Designing a nanobody against SdhE

The target is the FAD assembly factor SdhE from Pseudomonadota: MSMTDKTESSGAVSDPSPASRAPSRLRWRCRRGMRELDVLLERYLQERYPSAAAAEQQAFEALLDLPDPQLFAYLMRRESPADPEWIHVIDKLTNVDH

The starting nanobody, numbered sequentially rather than by an antibody scheme: ELQLVESGGGLVQAGGSLTVSCAASGFALRDYSMGWSRQAPGKERELVAAISNRGRTNYADTVKGRFTISRDNAKNTLYLQMNSLKPEDTAMYYCAATLPLTTTLDTSYWFYWGQGTQVTVSG

The two are predicted to dock like this:
Amino acid sequence: MSMTDKTESSGAVSDPSPASRAPSRLRWRCRRGMRELDVLLERYLQERYPSAAAAEQQAFEALLDLPDPQLFAYLMRRESPADPEWIHVIDKLTNVDH
Amino acid sequence: ELQLVESGGGLVQAGGSLTVSCAASGFALRDYSMGWSRQAPGKERELVAAISNRGRTNYADTVKGRFTISRDNAKNTLYLQMNSLKPEDTAMYYCAATLPLTTTLDTSYWFYWGQGTQVTVSG
């Protein structure tokens, strides 16, 4: 698990899309094959993640490690995590009005 | 399996009123944000009304003041009351659902769709 995979600032991608501001590995982790998850995760990664505080970024990355059924249960508000940072990110993921 | 079935469409005179309904099955309506969209021939689908799972509403400017979205969670049914109808309101009307707590009119965030009911406004 090398530190060399983390240096993506200039040489990795020529794509002009907003997603090019986020690490490419996060884009792959947002593609779950479930439309509800893909749309919300990719929107957040493009629009919010680059300017989010480090704690929020870390919480988002931790949420990406969850199985799809668990993440979906949080987004549907059928369950709530205990971690306040996770709750905050879930609120941002589902608040597509702002 | 989540299903949305619209009904109540038909032919109505300009200035008239009509209510369309959407019966949901395979899920509890109370857990979702719900909406109505429409698509006229040659036009893009547009969300005209949305209601969150907590009752907050949002309307497209073209229908504001004339259309009312409502939900009956006990009957698992969504409604759109359309008043002061105009020929421009002629379209296929679709029921839609998405995750809770939103009233966005951006169709890209609406994941579940019915087959539609036709509303035709003459005159």

All structures and binding outcomes here are computed predictions, not laboratory measurements.

Q: What do Y32V in the binder's CDR1 and L99F and F111Q in its CDR3 do to the starting design?

A: They bring a large predicted loss. Originally, Y32 rests on target M76, L99 on L40, F72 and M76, and F111 on R35, E36 and V39. The variant cannot be placed reliably. Disrupted hydrophobic packing is a plausible cause, though no single replacement can be blamed.

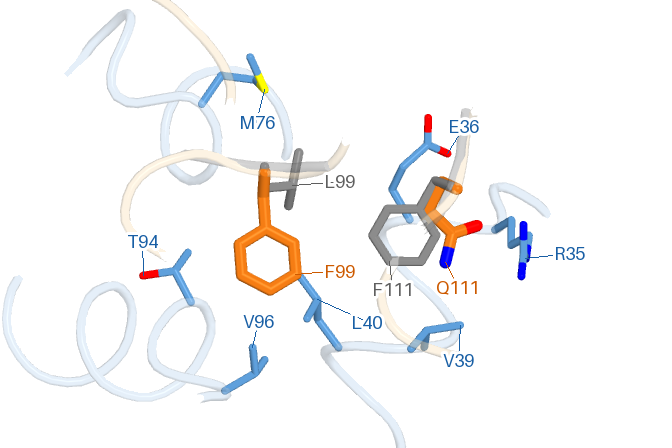
L99F and F111Q overlaid on the earlier pose near target E36, V39, L40 and M76, with old side chains gray, new ones orange and target residues blue. Dashes in these pictures mark polar contacts in a single prediction; the discussion ignores those that don't recur across predictions.

Q: How do L101Y and T102V in CDR3 fare?

A: They are predicted to weaken binding. Tyrosine lies against target R77 as leucine does, but valine lacks the hydroxyl for T102's hydrogen bond to target D97 and only grazes T94. That lost bond may be the cost.

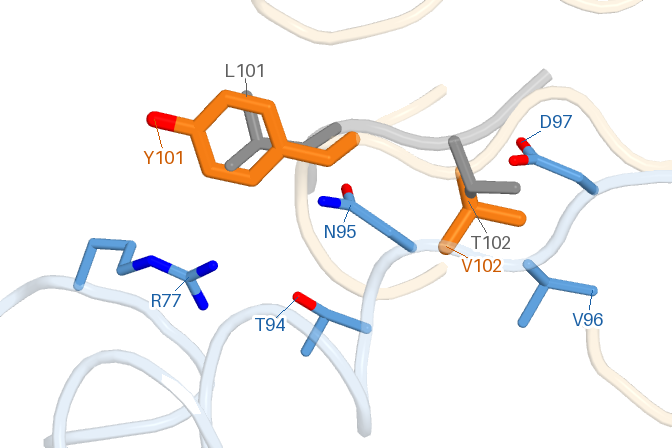
L101Y and T102V beside target R77, T94 and D97.

Q: What about Y109R and Y112F, farther along CDR3?

A: The pair is far inferior by the score. Y109 covers target V39, L40, R43 and V96, while Y112 hydrogen bonds to target E36. No dependable pose emerges, perhaps because one replacement removes an aromatic surface and the other a hydroxyl.

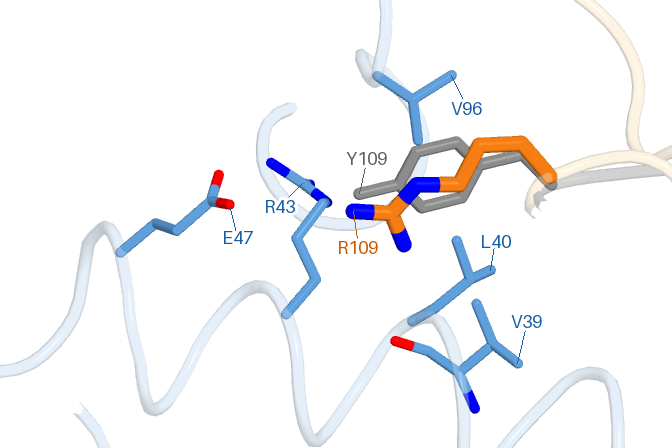
Y109R overlaid on the earlier pose near target V39, L40, R43 and V96.

Q: What follows from T102F, T104S and F111R in the same loop?

A: A large predicted loss follows, with the binding mode unresolved. Phenylalanine cannot supply T102's bond to target D97, serine offers less surface than T104 to target V96, and arginine would bring positive charge toward target R35. Any of these could contribute.

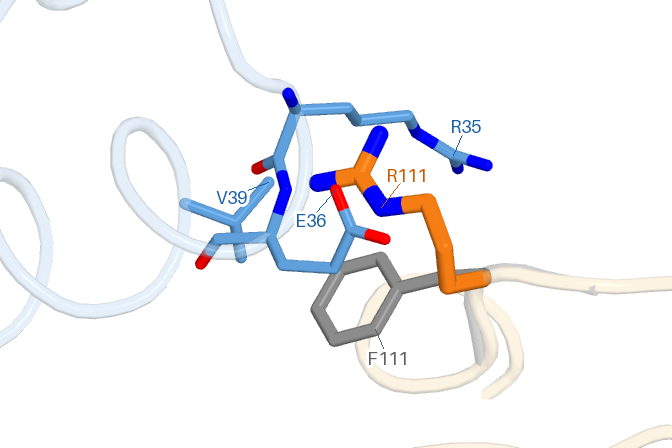
F111R overlaid on the earlier pose beside target R35, E36 and V39.

Q: Suppose the step is Y32E with Y112N?

A: It is predicted to diminish binding sharply. The rings that meet target M76 and E36 give way to smaller polar groups. Lost packing is a reasonable guess, but the new complex is too uncertain to confirm it.

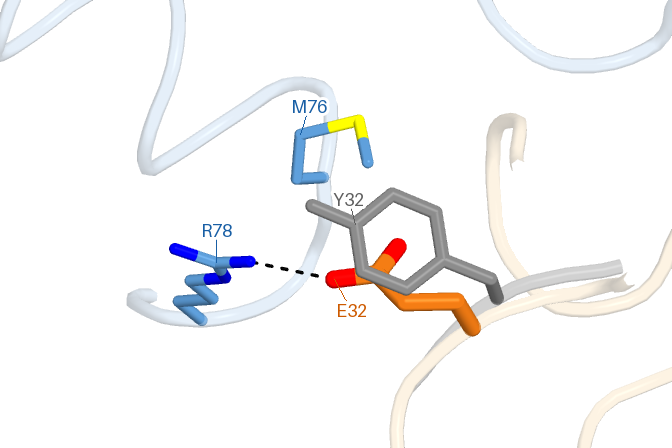
Y32E near target M76 and R78.

Q: What does Y109R do alone?

A: It is predicted to be harmful. Arginine gives up tyrosine's contacts with target V39, L40 and V96, lies against R43 and N95, and hydrogen bonds to the backbone of L93. Binder D106 gains a salt bridge to target R43, apparently too little here to offset the lost packing and the neighboring positive charges.

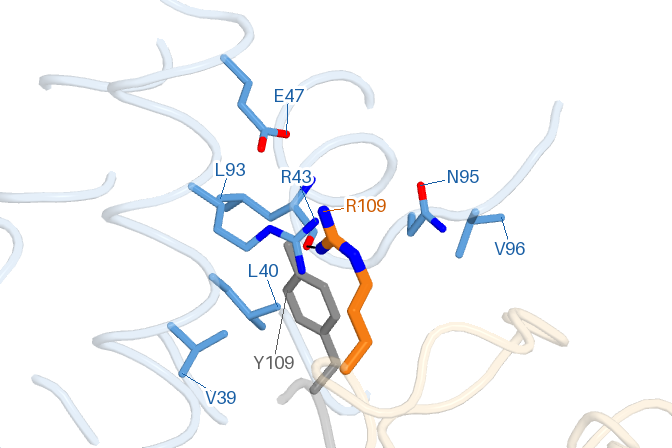
Y109R among target V39, L40, R43, L93 and N95.

Q: How about R56E in CDR2 with T102R in CDR3?

A: This step is predicted to weaken binding greatly. Both original residues engage target D97, R56 through a salt bridge and T102 through a hydrogen bond. The variant has no trustworthy placement, possibly in part because glutamate would repel that aspartate.

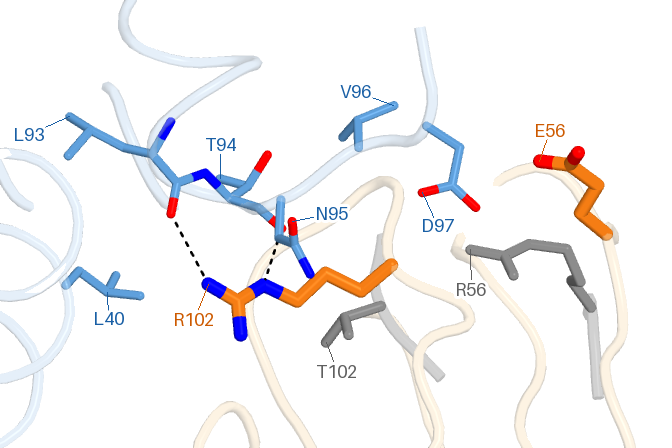
R56E and T102R near target T94, N95, V96 and D97.

Q: And R56K, P100F and Y112V together?

A: They are far inferior by the score, and their contacts cannot be read with confidence. Lysine keeps the charge that pairs with target D97, but the rigid proline against target M76 and R77 is gone, as is the tyrosine bonded to E36. Both loop shape and packing may suffer.

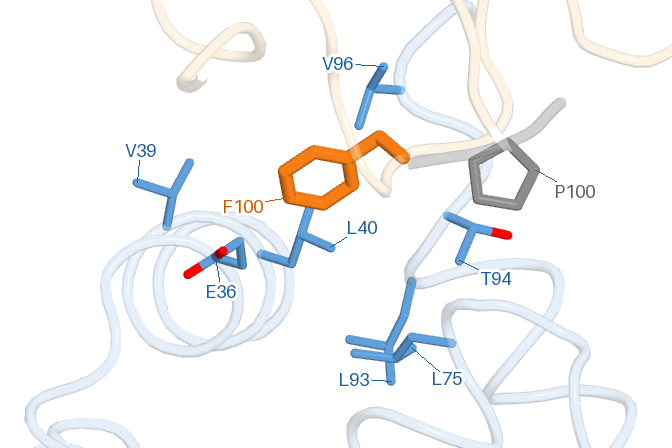
P100F overlaid on the earlier pose near target L40, L75 and T94.

Q: What is the effect of S108N in CDR3?

A: Predicted binding is about unchanged. Serine only brushes target R35 and V39, and asparagine only V39, suggesting a peripheral position. Binder L99 loses its contacts with target F72 and M76 without evident cost. The starting design remains the running best.

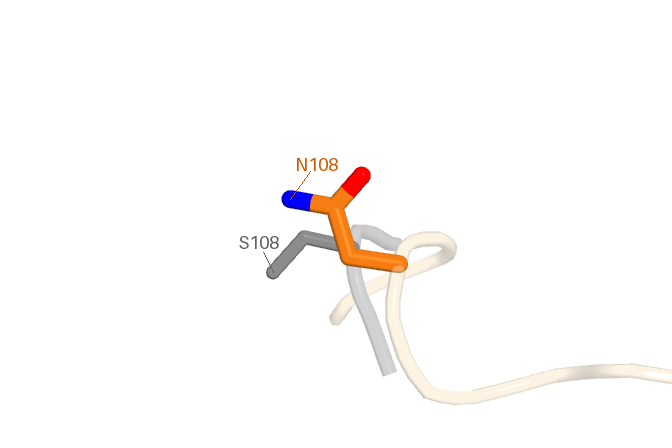
S108N, with no target residue close enough to draw.

Q: What happens with L29F in CDR1?

A: It gives a predicted gain and becomes the running best. Neither residue consistently touches the target, so direct contacts do not explain this. The larger ring might influence how the binder's loops sit.

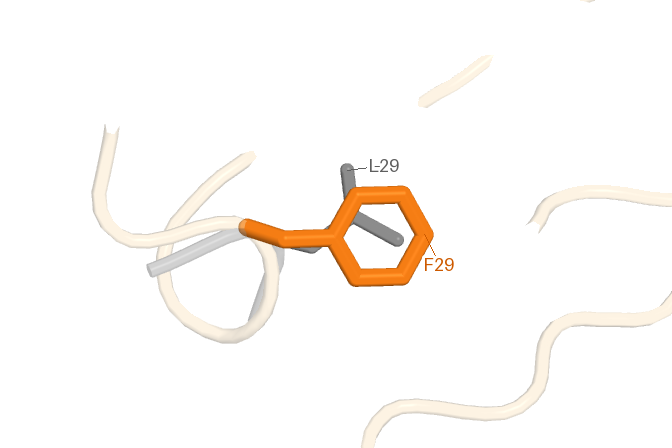
L29F, with no target residue within drawing range.

Q: With F29 in place, what do L99V, S108N and Y109R do?

A: They are predicted to boost binding greatly, and all three carry forward. L99 touches target F72 and M76, whereas the shorter valine nestles among L40, L75, M76 and T94. Binder positions 108 and 109, both hydrogen bonded to target R43 in the L29F design, lose those bonds but lie against it. R109 keeps tyrosine's contacts with target L40 and N95 and adds a salt bridge to E47, although it sits near the like charge of R43, and binder D106 near that of E47.

Earlier, S108N alone is neutral and Y109R alone is a predicted loss. Valine, F29 or both may allow a loop arrangement that suits arginine, but this step isolates no one replacement.

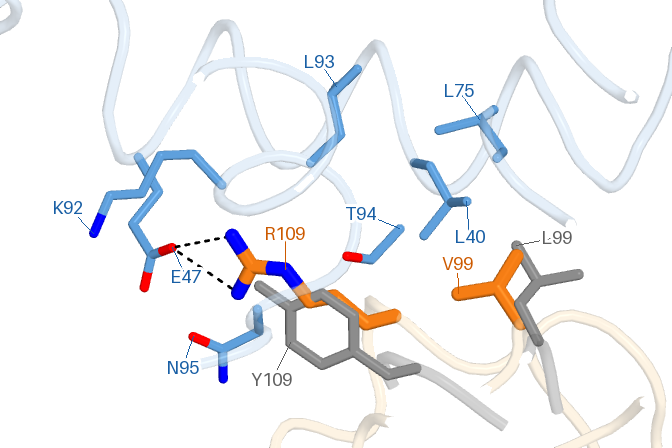
L99V and Y109R among target L40, E47, L75, T94 and N95.

Q: What comes of D31L in CDR1 with F111Y and Y112W in CDR3?

A: The result is a large predicted loss, with no settled pose. D31 only skims target M76 and R78, whereas F111 fits against R35, E36, V39 and L40, and Y112 bonds to E36. This helical surface may not tolerate larger aromatics, though D31L could also matter.

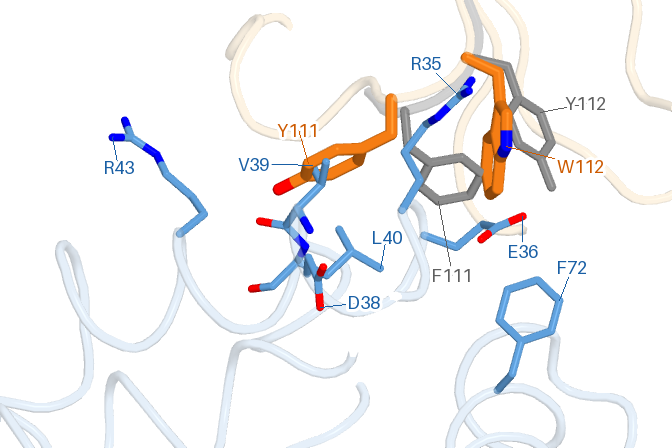
F111Y and Y112W overlaid on the earlier pose near target R35, E36, V39 and L40.

Q: How do S52R and R54E in CDR2 fare?

A: They are predicted to strengthen binding and join the running best. Unlike serine, the long, positive R52 reaches target D97 to form a salt bridge. Binder R56 also regains its bridge to D97 and hydrogen bonds to the backbone of target H98. Position 54 makes no lasting target contact before or after, so charge pairing around D97 is the likeliest explanation, although the replacements are not tested separately.

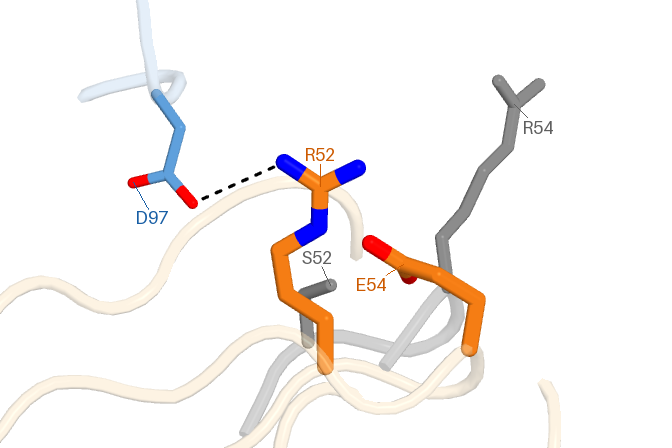
S52R and R54E with target D97.

Q: What if R109Y restores the original tyrosine?

A: It is predicted to be very harmful. Arginine lies against target L40, R43 and N95, while tyrosine meets V39, R43 and V96. Binder T102 and T104 gain contact with target V96, and T102 bonds to D97, but binder R52 and R56 lose their salt bridges to D97. Position 109 seems to affect how the target's tail is held, which could explain why the preferred residue differs from that in the starting design.

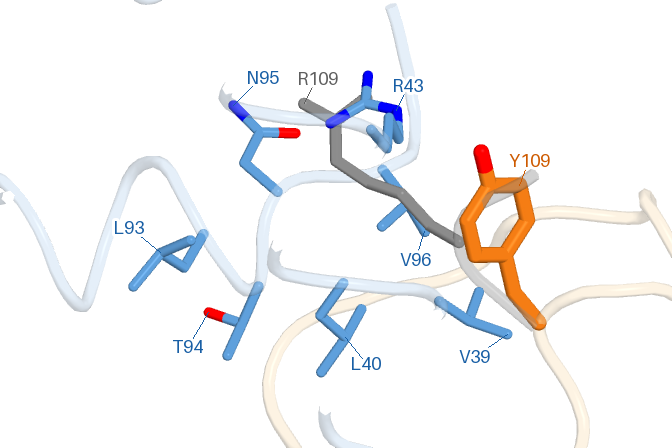
R109Y among target V39, L40, R43, N95 and V96.

Q: What about V99L and L101G in CDR3?

A: They are predicted to diminish binding severely, leaving no reliable pose. Leucine may crowd the space valine fills by target L40, L75, M76 and T94. Glycine removes L101's side chain from target R77 and V96, and its flexibility could loosen the backbone hydrogen bond with D97.

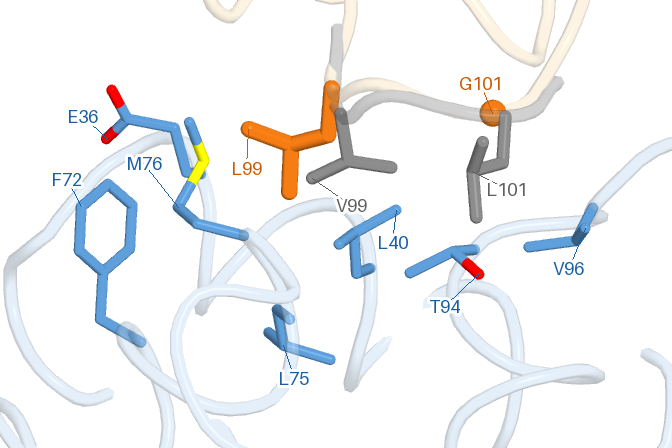
V99L and L101G near target L40, L75, M76, T94 and V96.

Q: What does Y32V do by itself?

A: It causes a large predicted loss, and the binder's placement becomes uncertain. Tyrosine rests on target M76, and valine, though hydrophobic, is probably too short to substitute. This fits both earlier steps that replace Y32.

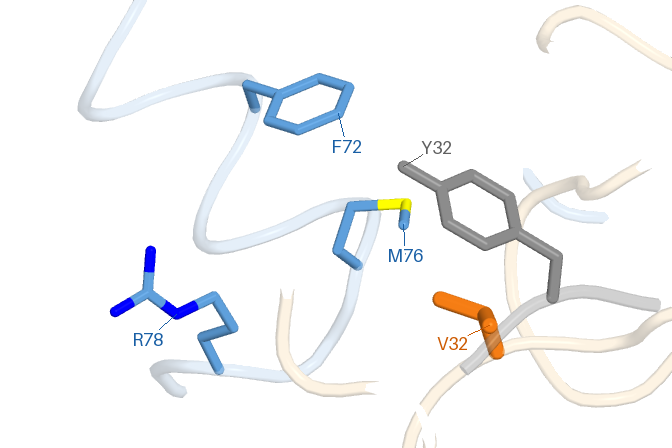
Y32V near target F72, M76 and R78.

The overall best design carries L29F, S52R, R54E, L99V, S108N and Y109R. It is far superior to the start by the score, and its interface is confidently predicted.

Its sequence is: ELQLVESGGGLVQAGGSLTVSCAASGFAFRDYSMGWSRQAPGKERELVAAIRNEGRTNYADTVKGRFTISRDNAKNTLYLQMNSLKPEDTAMYYCAATVPLTTTLDTNRWFYWGQGTQVTVSG

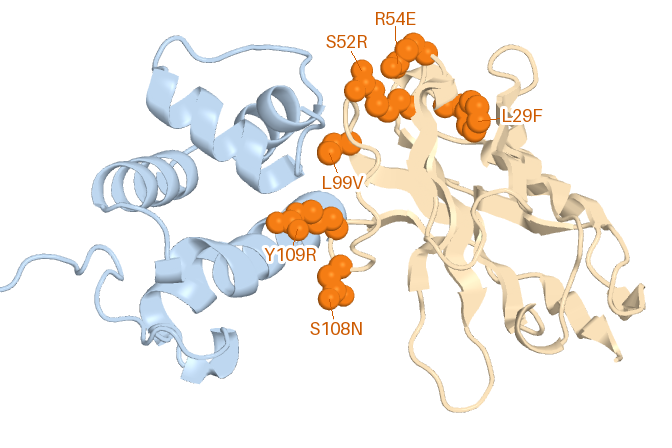
The final complex, with the target pale blue, the binder pale orange and side chains that differ from the start as orange spheres.

Against SdhE's helices and the adjoining loop, the predictions favor closely fitted hydrophobic side chains: Y32 on target M76, a compact V99 among L40, L75, M76 and T94, P100 and L101 against R77, and F111 against R35, E36, V39 and L40. Binder Y112 adds a ring and a hydrogen bond at target E36. Of these, only Y32 is tested alone. F29 is also favored, without steady target contact.

Around the target's tail, the predictions favor positive and polar partners: R52 and R56 pairing with target D97, and T102, T103 and T104 hydrogen bonding along T94, N95 and D97. Binder D106 pairs with target R43, and R109 is preferred beside it only in the later design, with the other replacements present. The predictions argue against shrinking Y32 and, less certainly because those replacements come in groups, against altering F111 or Y112, stripping L101 of its side chain, removing T102's hydroxyl or placing negative charge at position 56.